Researcher: The target is a PASTA domain-containing protein from Erysipelotrichaceae bacterium, and the binder is a 79-residue minibinder. Target sequence: MPYISKKRATEYGYDNPNLQTIQVPDKYPITDAKRWLKENGYLYKNHRKTTNYNRFIQNDVIRGAQYYSKTLPNGIILTFQKF
Researcher: The binder we start from, and so the first incumbent, is this. Starting sequence: SILIKQELTADELEELLYVIGEDEDLKGKILKVIFIDKEGKTVVIKGKVTPKFLKKILKIFKKFAKENGPVTVIIEEEQ

Here is the predicted structure of the unmutated complex.
């Protein structure tokens, strides 16, 4: 199960309003991923499987935004949008 | 306008391409995609935002990165 503390989540920008999507490696059971997201106040009910990730949308796309990604030590990929 | 300008891994690029493919405002637009290695070697790809084009981008990226190491990716929406 991926574990990351609330303080570390804030440092990585999980609570940043520009966070567009969280991608959890599919090696983590979907129930563990959803529990972690729920416990940290993220949207968890709607997910889509990609090649190696379960993707959880956090915000709508902002038109004209530039995207950037950050990979956490546990393999979670964060997608941010900057306007 | 610039959509992406970042050194990326293949996994990061693939997940960003999923985001681009789901963006209704980009549907049917022309993208200019540029891969640049640390030596300045460059690949330029242009195409319409379609599932086939996005898969082609990822295939070309993987080959370029395998041969040349870390890759900066620039994706621009053309007018």
């Amino acid at each position: 199960m991926p574990y990351i503390s609330k303080k570390r989540a804030t440092e990585y920008g999980y609570d940043n309003p520009n966070l567009q999507t969280i991608q959890v490696p599919d090696k983590y059971p979907i129930t563990d991923a959803k529990r972690w997201l729920k416990e940290n106040g993220y949207l968890y009910k709607n997910h889509r499987k990609t090649t190696n990730y379960n993707r959880f949308i956090q915000n709508d796309v902002i038109r004209g935004a530039q995207y950037y990604s950050k990979t956490l030590p546990n393999g979670i990929i964060l997608t941010f949008q900057k306007f | 306008s610039i959509l992406i300008k970042q050194e990326l891994t293949a996994d990061e690029l693939e997940e960003l391409l999923y985001v681009i493919g789901e963006d209704e405002d980009l549907k049917g637009k022309i993208l200019k995609v540029i891969f640049i290695d640390k030596e300045g070697k460059t690949v330029v790809i242009k195409g319409k935002v379609t599932p086939k084009f996005l898969k082609k981008i990822l295939k070309i990226f993987k080959k370029f990165a395998k041969e040349n190491g870390p890759v900066t990716v620039i994706i621009e929406e053309e007018q």
Researcher: How does it sit?

Modeller: Strand 1 and helix 1 do most of the work, with help from the loop after the helix. On the strand, L3 pairs backbone to backbone with the target's Y67, and Q6 hydrogen-bonds to the backbone of the target's S69. Along the helix, D11 reaches Y53, E12 meets S69 and T71, E14 hydrogen-bonds to T51, and E15 lies against Q23, T50 and Y53. Further along, Y18 covers T50, V19 rests on Y67, and E22 forms salt bridges with R48 and R55. In the loop, D23 touches V61 and Y67, while D25 pairs with R63. All of this is computed: poses and verdicts alike come from modelling, and no binding has been measured.

Researcher: Round one is D11->F, near the start of helix 1. Affinity-enhancing, affinity-reducing or affinity-neutral?

Modeller: Affinity-reducing by prediction, and by a large margin, so the incumbent stays. D11 hydrogen-bonds to the target's Y53 and lies against it. Phenylalanine can't make that hydrogen bond, which probably contributes to the loss. The model doesn't place the variant reliably, so its new contacts can't be read.

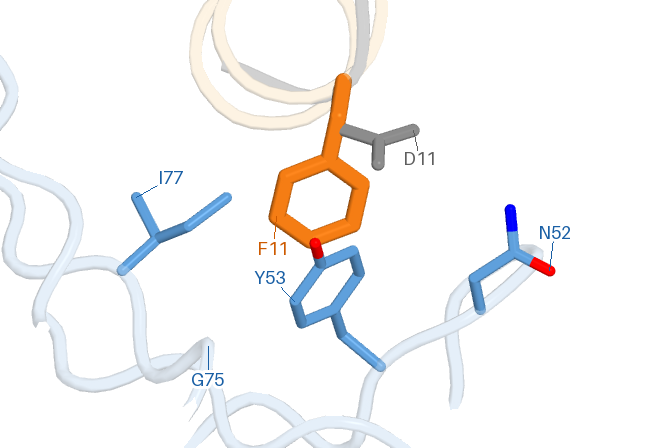
D11->F in close-up, with the old side chain gray, the new one orange, and target residues N52, Y53, G75 and I77 blue. Here and below, any dashes link polar atoms that lie close in one sampled model; only those that persist from model to model count as bonds in the text.

Researcher: Next is I4->Y, on strand 1. Would you expect it to help the binder engage the target?

Modeller: No, the prediction is that it hinders engagement badly. The incumbent is unchanged. I4 has only marginal contact with the target's Q66 and Y67, so little direct contact was at stake. Tyrosine is much bulkier, and the strand may have no room for it, but without a dependable pose that remains a guess.

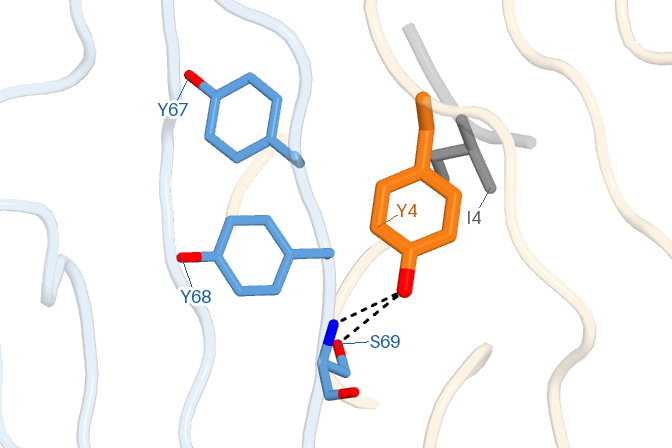
I4->Y beside target residues Y67, Y68 and S69.

Researcher: Now three swaps together: I2->K on strand 1, with E15->W and Y18->L on helix 1. How would you describe the impact on binding?

Modeller: Negative, most likely, and strongly so; none of the three is kept. I2 only grazes the target's A65 and Q66. E15 hydrogen-bonds to T50 and lies against Q23, T50 and Y53, and Y18 also covers T50. Two of the helix's contact residues change at once, but the variant has no trustworthy pose, and the trio can't tell us which swap does the damage.

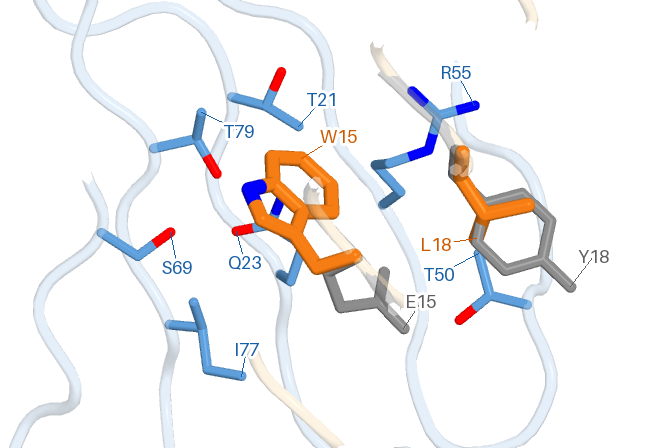
E15->W and Y18->L near target residues T21, Q23, T50, R55, S69, I77 and T79.

Researcher: Then V19->F alone, in the second half of helix 1. What is the expected affinity change?

Modeller: A decrease, of plain rather than drastic size, so V19 remains. This valine rests on the target's Y67. Phenylalanine is also greasy but considerably larger, so size is the likelier problem. The model is unsure where the new ring goes, which leaves that as an inference.

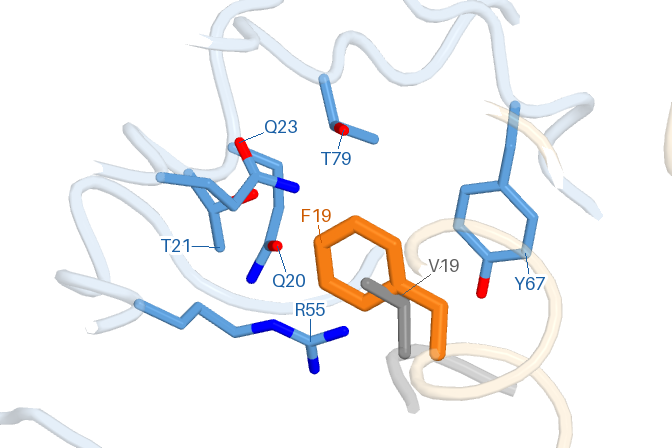
V19->F with target residues Q20, T21, Q23, R55, Y67 and T79.

Researcher: Say we engineer Q6->R + D11->E + Y18->V into the binder, one swap on the strand and two on the helix. Gain, loss or no real change?

Modeller: A large predicted loss, and the incumbent holds. Q6 hydrogen-bonds to the backbone of the target's S69, D11 engages Y53, and Y18 covers T50. All three contacts are put at risk together. D11->E keeps the charge and adds length, while Q6->R brings in a positive charge close to the target's K70, which may be unwelcome. With no reliable pose, the blame can't be divided.

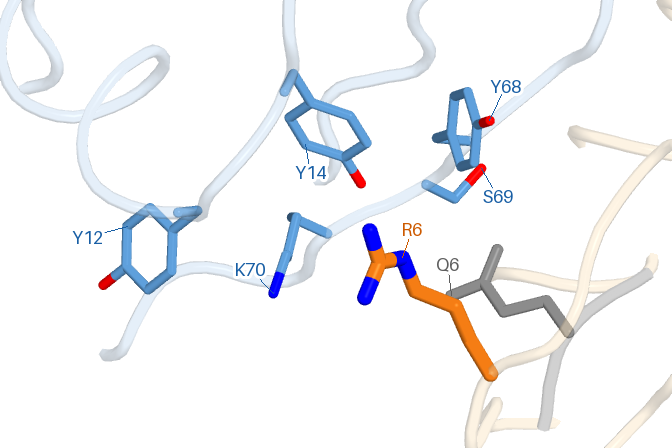
Q6->R beside target residues Y12, Y14, Y68, S69 and K70.

Researcher: The next set is I4->S + E14->D + I20->V. I4 is on the strand, the other two on helix 1. How do you categorise it?

Modeller: Affinity-reducing, as predicted, and heavily. Nothing carries forward. I4 and I20 make only slight contact with the target, I4 with Q66 and Y67, I20 with Y67. E14 is the one with a definite bond, to the target's T51. Aspartate keeps the charge but is shorter, so it may not reach as well. That is one possibility among three swaps, and the new pose is too uncertain to settle it.

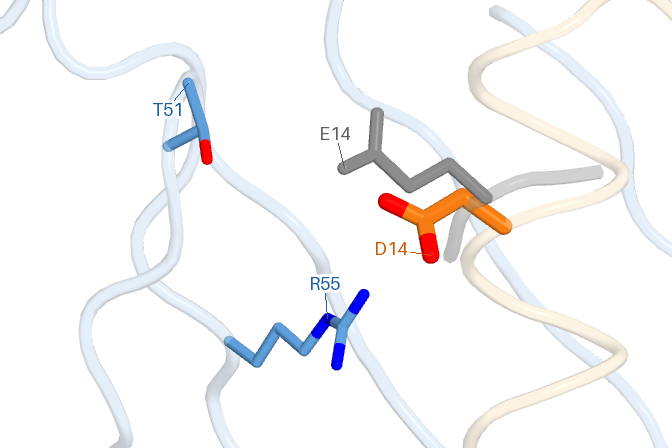
E14->D with target residues T51 and R55.

Researcher: Another trio: E14->A and E22->L on helix 1, and D25->L in the loop behind it. Would you expect it to help engagement?

Modeller: No, it is predicted to hinder engagement severely, and the incumbent stands. Three acids disappear at once. E14 bonds to the target's T51, E22 forms salt bridges with R48 and R55, and D25 does the same with R63. Alanine and leucine can replace none of those polar links, a plausible reason for the drop. The individual shares are unknown, and the variant's own contacts can't be trusted.

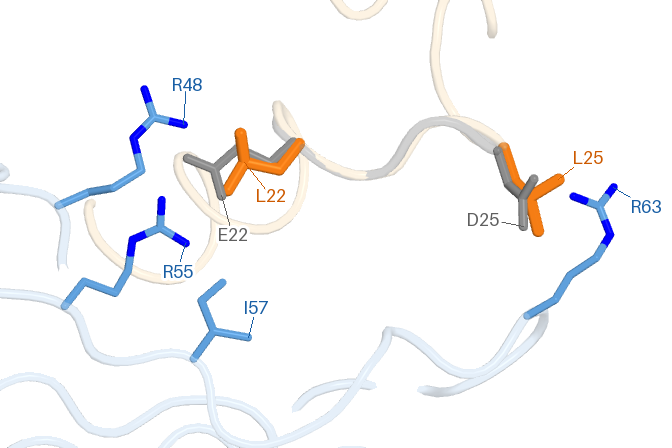
D25->L and E22->L near target residues R48, R55, I57 and R63.

Researcher: Now a set of gentler changes: Q6->E on the strand, E22->D at the end of helix 1, and D23->N in the loop. What impact on binding?

Modeller: Negligible, most likely, so the incumbent isn't replaced. E6 keeps the bond to the backbone of the target's S69, adds one to that residue's side chain, and leans on Y68. D22 retains both salt bridges, to R48 and R55. N23 still touches V61 but gives up the hydrogen bond to Y67. The gain at position 6 and the loss at 23 may simply offset each other.

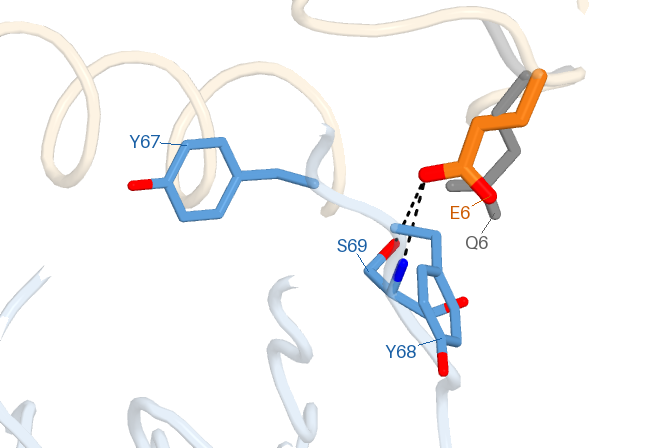
Q6->E with target residues Y67, Y68 and S69.

Researcher: D25->T, on its own in the loop. What is the expected affinity change?

Modeller: An increase, on the model's reckoning, and T25 joins the incumbent. D25 both touches the target's R63 and forms a salt bridge with it. T25 keeps the touch and loses the salt bridge. On contacts alone that looks like a step down, so they don't explain the improvement.

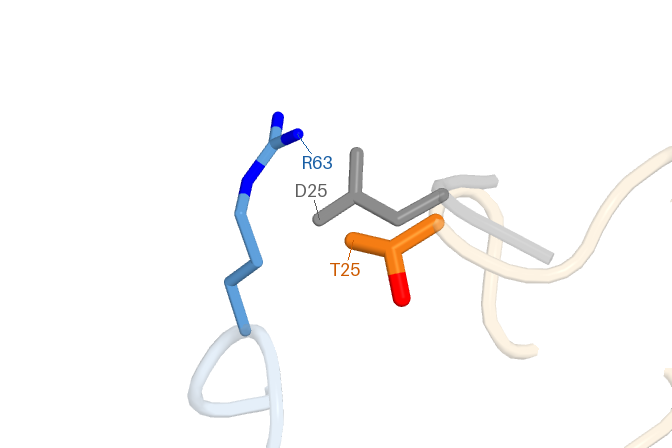
D25->T beside target residue R63.

Researcher: With T25 in place, say we engineer in E12->A, on helix 1. Gain, loss or no real change?

Modeller: No real change is predicted, and E12 stays. It lies against the target's S69 and hydrogen-bonds to T71. A12 is left with faint contact to S69, T71 and I77. Losing that much at so little cost suggests that E12's bond contributes little overall.

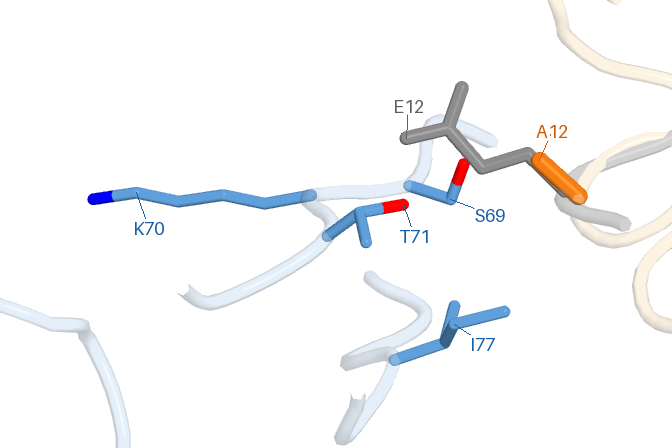
E12->A with target residues S69, K70, T71 and I77.

Researcher: E15->H, in the middle of helix 1. Which category?

Modeller: Affinity-enhancing, by prediction, and H15 is carried forward with T25. Histidine repeats what glutamate did: it lies against the target's Q23, T50 and Y53 and hydrogen-bonds to T50. Nearby, V19 now also reaches Q20, while Q6 loses its contact with Y68 and E22 its salt bridge to R48. That tally doesn't clearly favor the swap. An aromatic ring may suit Y53 better than a charged chain does, but this is only an inference.

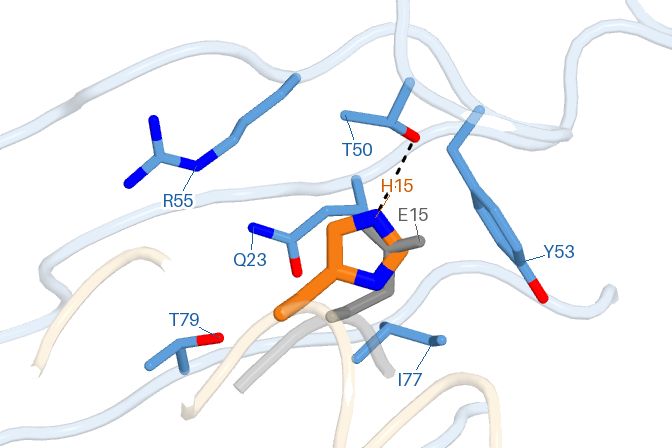
E15->H near target residues Q23, T50, Y53, R55, I77 and T79.

Researcher: Back to position 19, now V19->T. Would you expect it to help the binder engage the target?

Modeller: Yes, the prediction is that it helps, and T19 joins T25 and H15 in the incumbent. V19 had been touching the target's Q20, V61 and Y67. T19 keeps Y67, lets go of V61, and hydrogen-bonds to Q20 and R55. Threonine is close to valine in size but carries a hydroxyl, which probably suits those two polar neighbors.

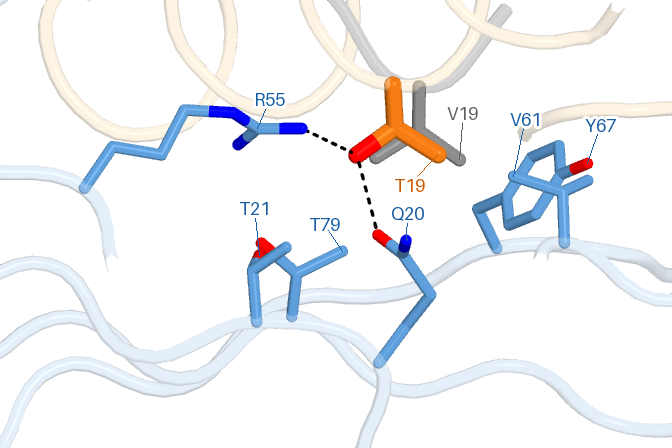
V19->T with target residues Q20, T21, R55, V61, Y67 and T79.

Researcher: L16->Q, one residue after H15. How would you describe its impact?

Modeller: Negative, most likely, by a plain margin, so L16 is retained. The leucine lies across the target's Y67, Y68 and S69. Q16 still covers both tyrosines and even gains a hydrogen bond to S69. The new bond evidently doesn't compensate in the prediction, perhaps because a polar chain is a poorer fit against two aromatic rings.

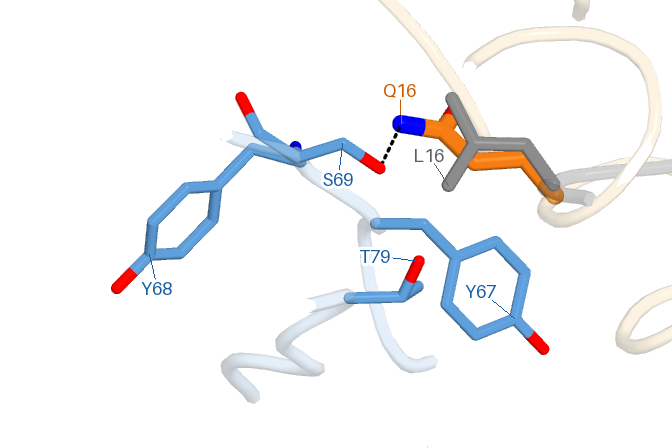
L16->Q beside target residues Y67, Y68, S69 and T79.

Researcher: Same position, different chemistry: L16->Y. What is the expected affinity change?

Modeller: A large decrease, if the model is right, and the incumbent keeps L16. The same leucine contacts with Y67, Y68 and S69 are at stake. Tyrosine is aromatic but much bulkier, so crowding is a reasonable suspicion. There is no dependable pose to confirm it.

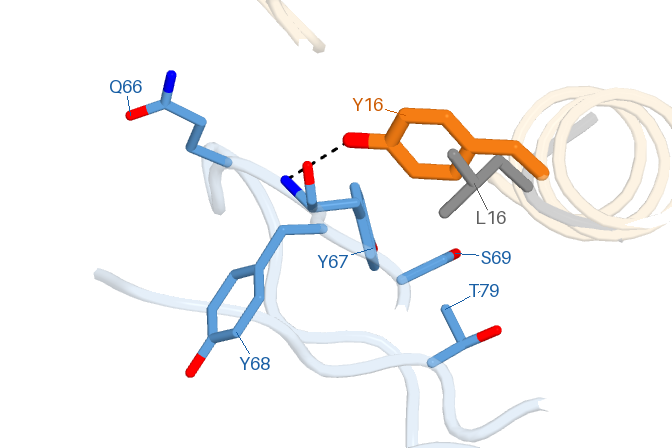
L16->Y with target residues Q66, Y67, Y68, S69 and T79.

Researcher: Say we engineer E14->I into helix 1. Gain, loss or no real change in binding?

Modeller: A predicted loss, of plain size, so E14 stays. The glutamate hydrogen-bonds to the target's T51. I14 can't, and it finds no lasting contact of its own. E12 also loses its touch on I77. A greasy side chain appears to gain nothing here in exchange for the lost bond.

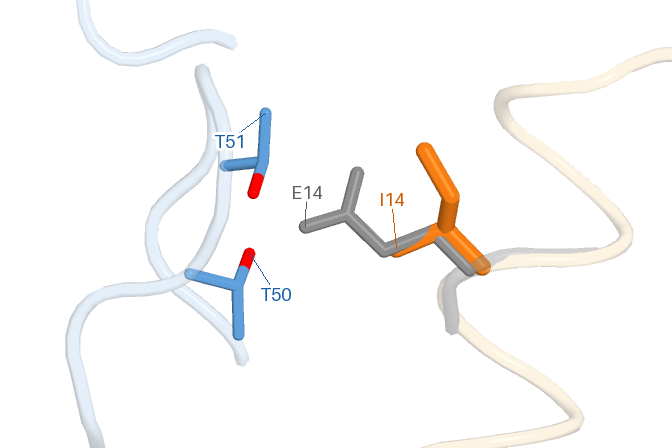
E14->I beside target residues T50 and T51.

Researcher: E12->P, on the same helix. Enhancing, reducing or neutral?

Modeller: Affinity-neutral, as far as the model can tell, and E12 remains. In the current incumbent E12 touches the target's S69 and I77 and hydrogen-bonds to T71. P12 keeps only I77. As with alanine, the lost contacts barely register, again suggesting that this position isn't critical.

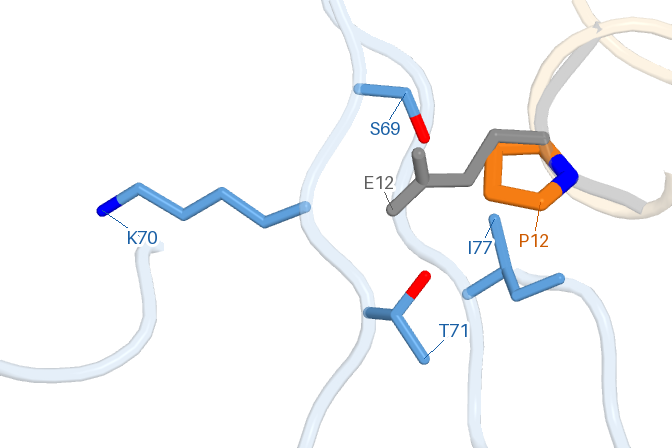
E12->P with target residues S69, K70, T71 and I77.

Researcher: Three together: E12->Q and E22->S on helix 1, plus L26->A in the loop. Does this help engagement?

Modeller: Yes, it is predicted to help, and all three swaps enter the incumbent. Q12 reproduces E12's contacts with the target's S69, I77 and T71. S22 drops the salt bridges to R48 and R55 and only grazes V61. Position 26 has no steady contact before or after. Elsewhere, E14 gains a bond to the backbone of T51, while D23 loses its hydrogen bond to Y67. The contacts don't account for the gain, and it can't be assigned to any one swap.

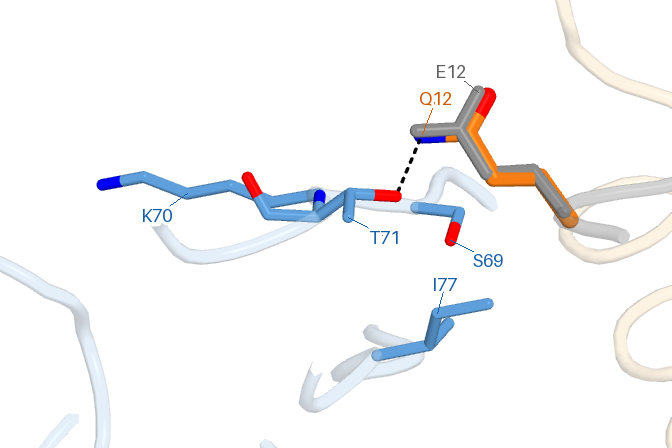
E12->Q near target residues S69, K70, T71 and I77.

Researcher: And E14->Q, against that new incumbent. How would you describe the impact?

Modeller: Negative, most likely, and large; E14 is kept. The glutamate now bonds to both the backbone and the side chain of the target's T51. Glutamine is nearly the same size and still polar, but it has no charge, so the charge may matter here. The variant's pose is too uncertain to show what becomes of those bonds.

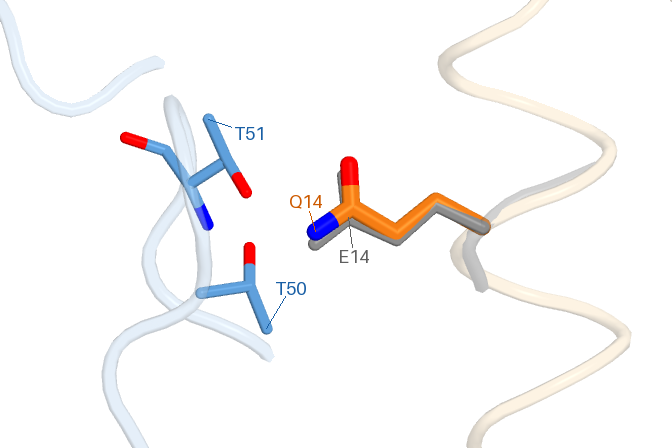
E14->Q with target residues T50 and T51.

Researcher: So which design is the overall best, and what does it carry?

Modeller: It is the incumbent with Q12, H15, T19, S22, T25 and A26, predicted to be far better than the starting design. Final sequence: SILIKQELTADQLEHLLYTIGSDETAKGKILKVIFIDKEGKTVVIKGKVTPKFLKKILKIFKKFAKENGPVTVIIEEEQ

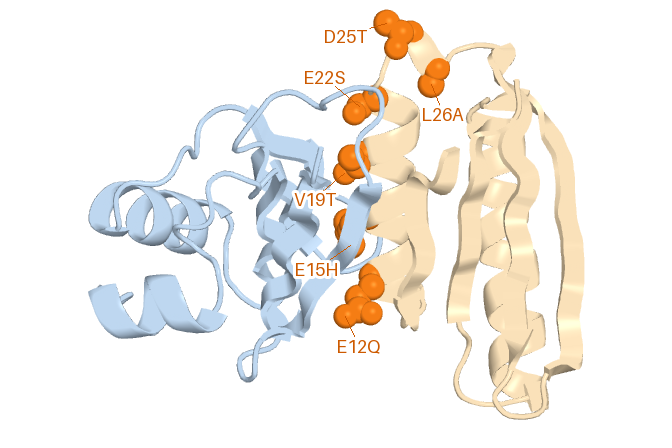
The whole final complex, target pale blue and binder pale orange, with the side chains that differ from the start shown as orange spheres.

Researcher: What does this target want from a binder?

Modeller: The predictions favor a strand that pairs with the target's Y67 and S69, through L3's backbone and Q6's side chain, and a helix laid across the neighboring strands. On that helix, position 16 wants a medium-sized greasy residue against Y67 and Y68: glutamine and tyrosine both do worse than leucine. Position 19 wants something small, and threonine, which can bond to Q20 and R55, is favored over valine, with phenylalanine worse.

Position 14 wants glutamate facing T51. Isoleucine and glutamine each lose alone, and aspartate and alanine appear only in losing groups. Position 11 favors aspartate against Y53; phenylalanine loses clearly, while glutamate was tried only in company. At 15, histidine is favored over glutamate. Y18 is best left alone, though its replacements were never isolated.

Researcher: And where is there freedom, or danger?

Modeller: Position 12 is forgiving: alanine and proline change little, and glutamine sits within a winning group. Salt bridges to the target's arginines look less essential than they seem. Threonine at 25 is favored without one, and serine at 22 is tolerated in a group that improves. What the predictions warn against is bulk at 4, 16 and 19, and giving up the acid at 14.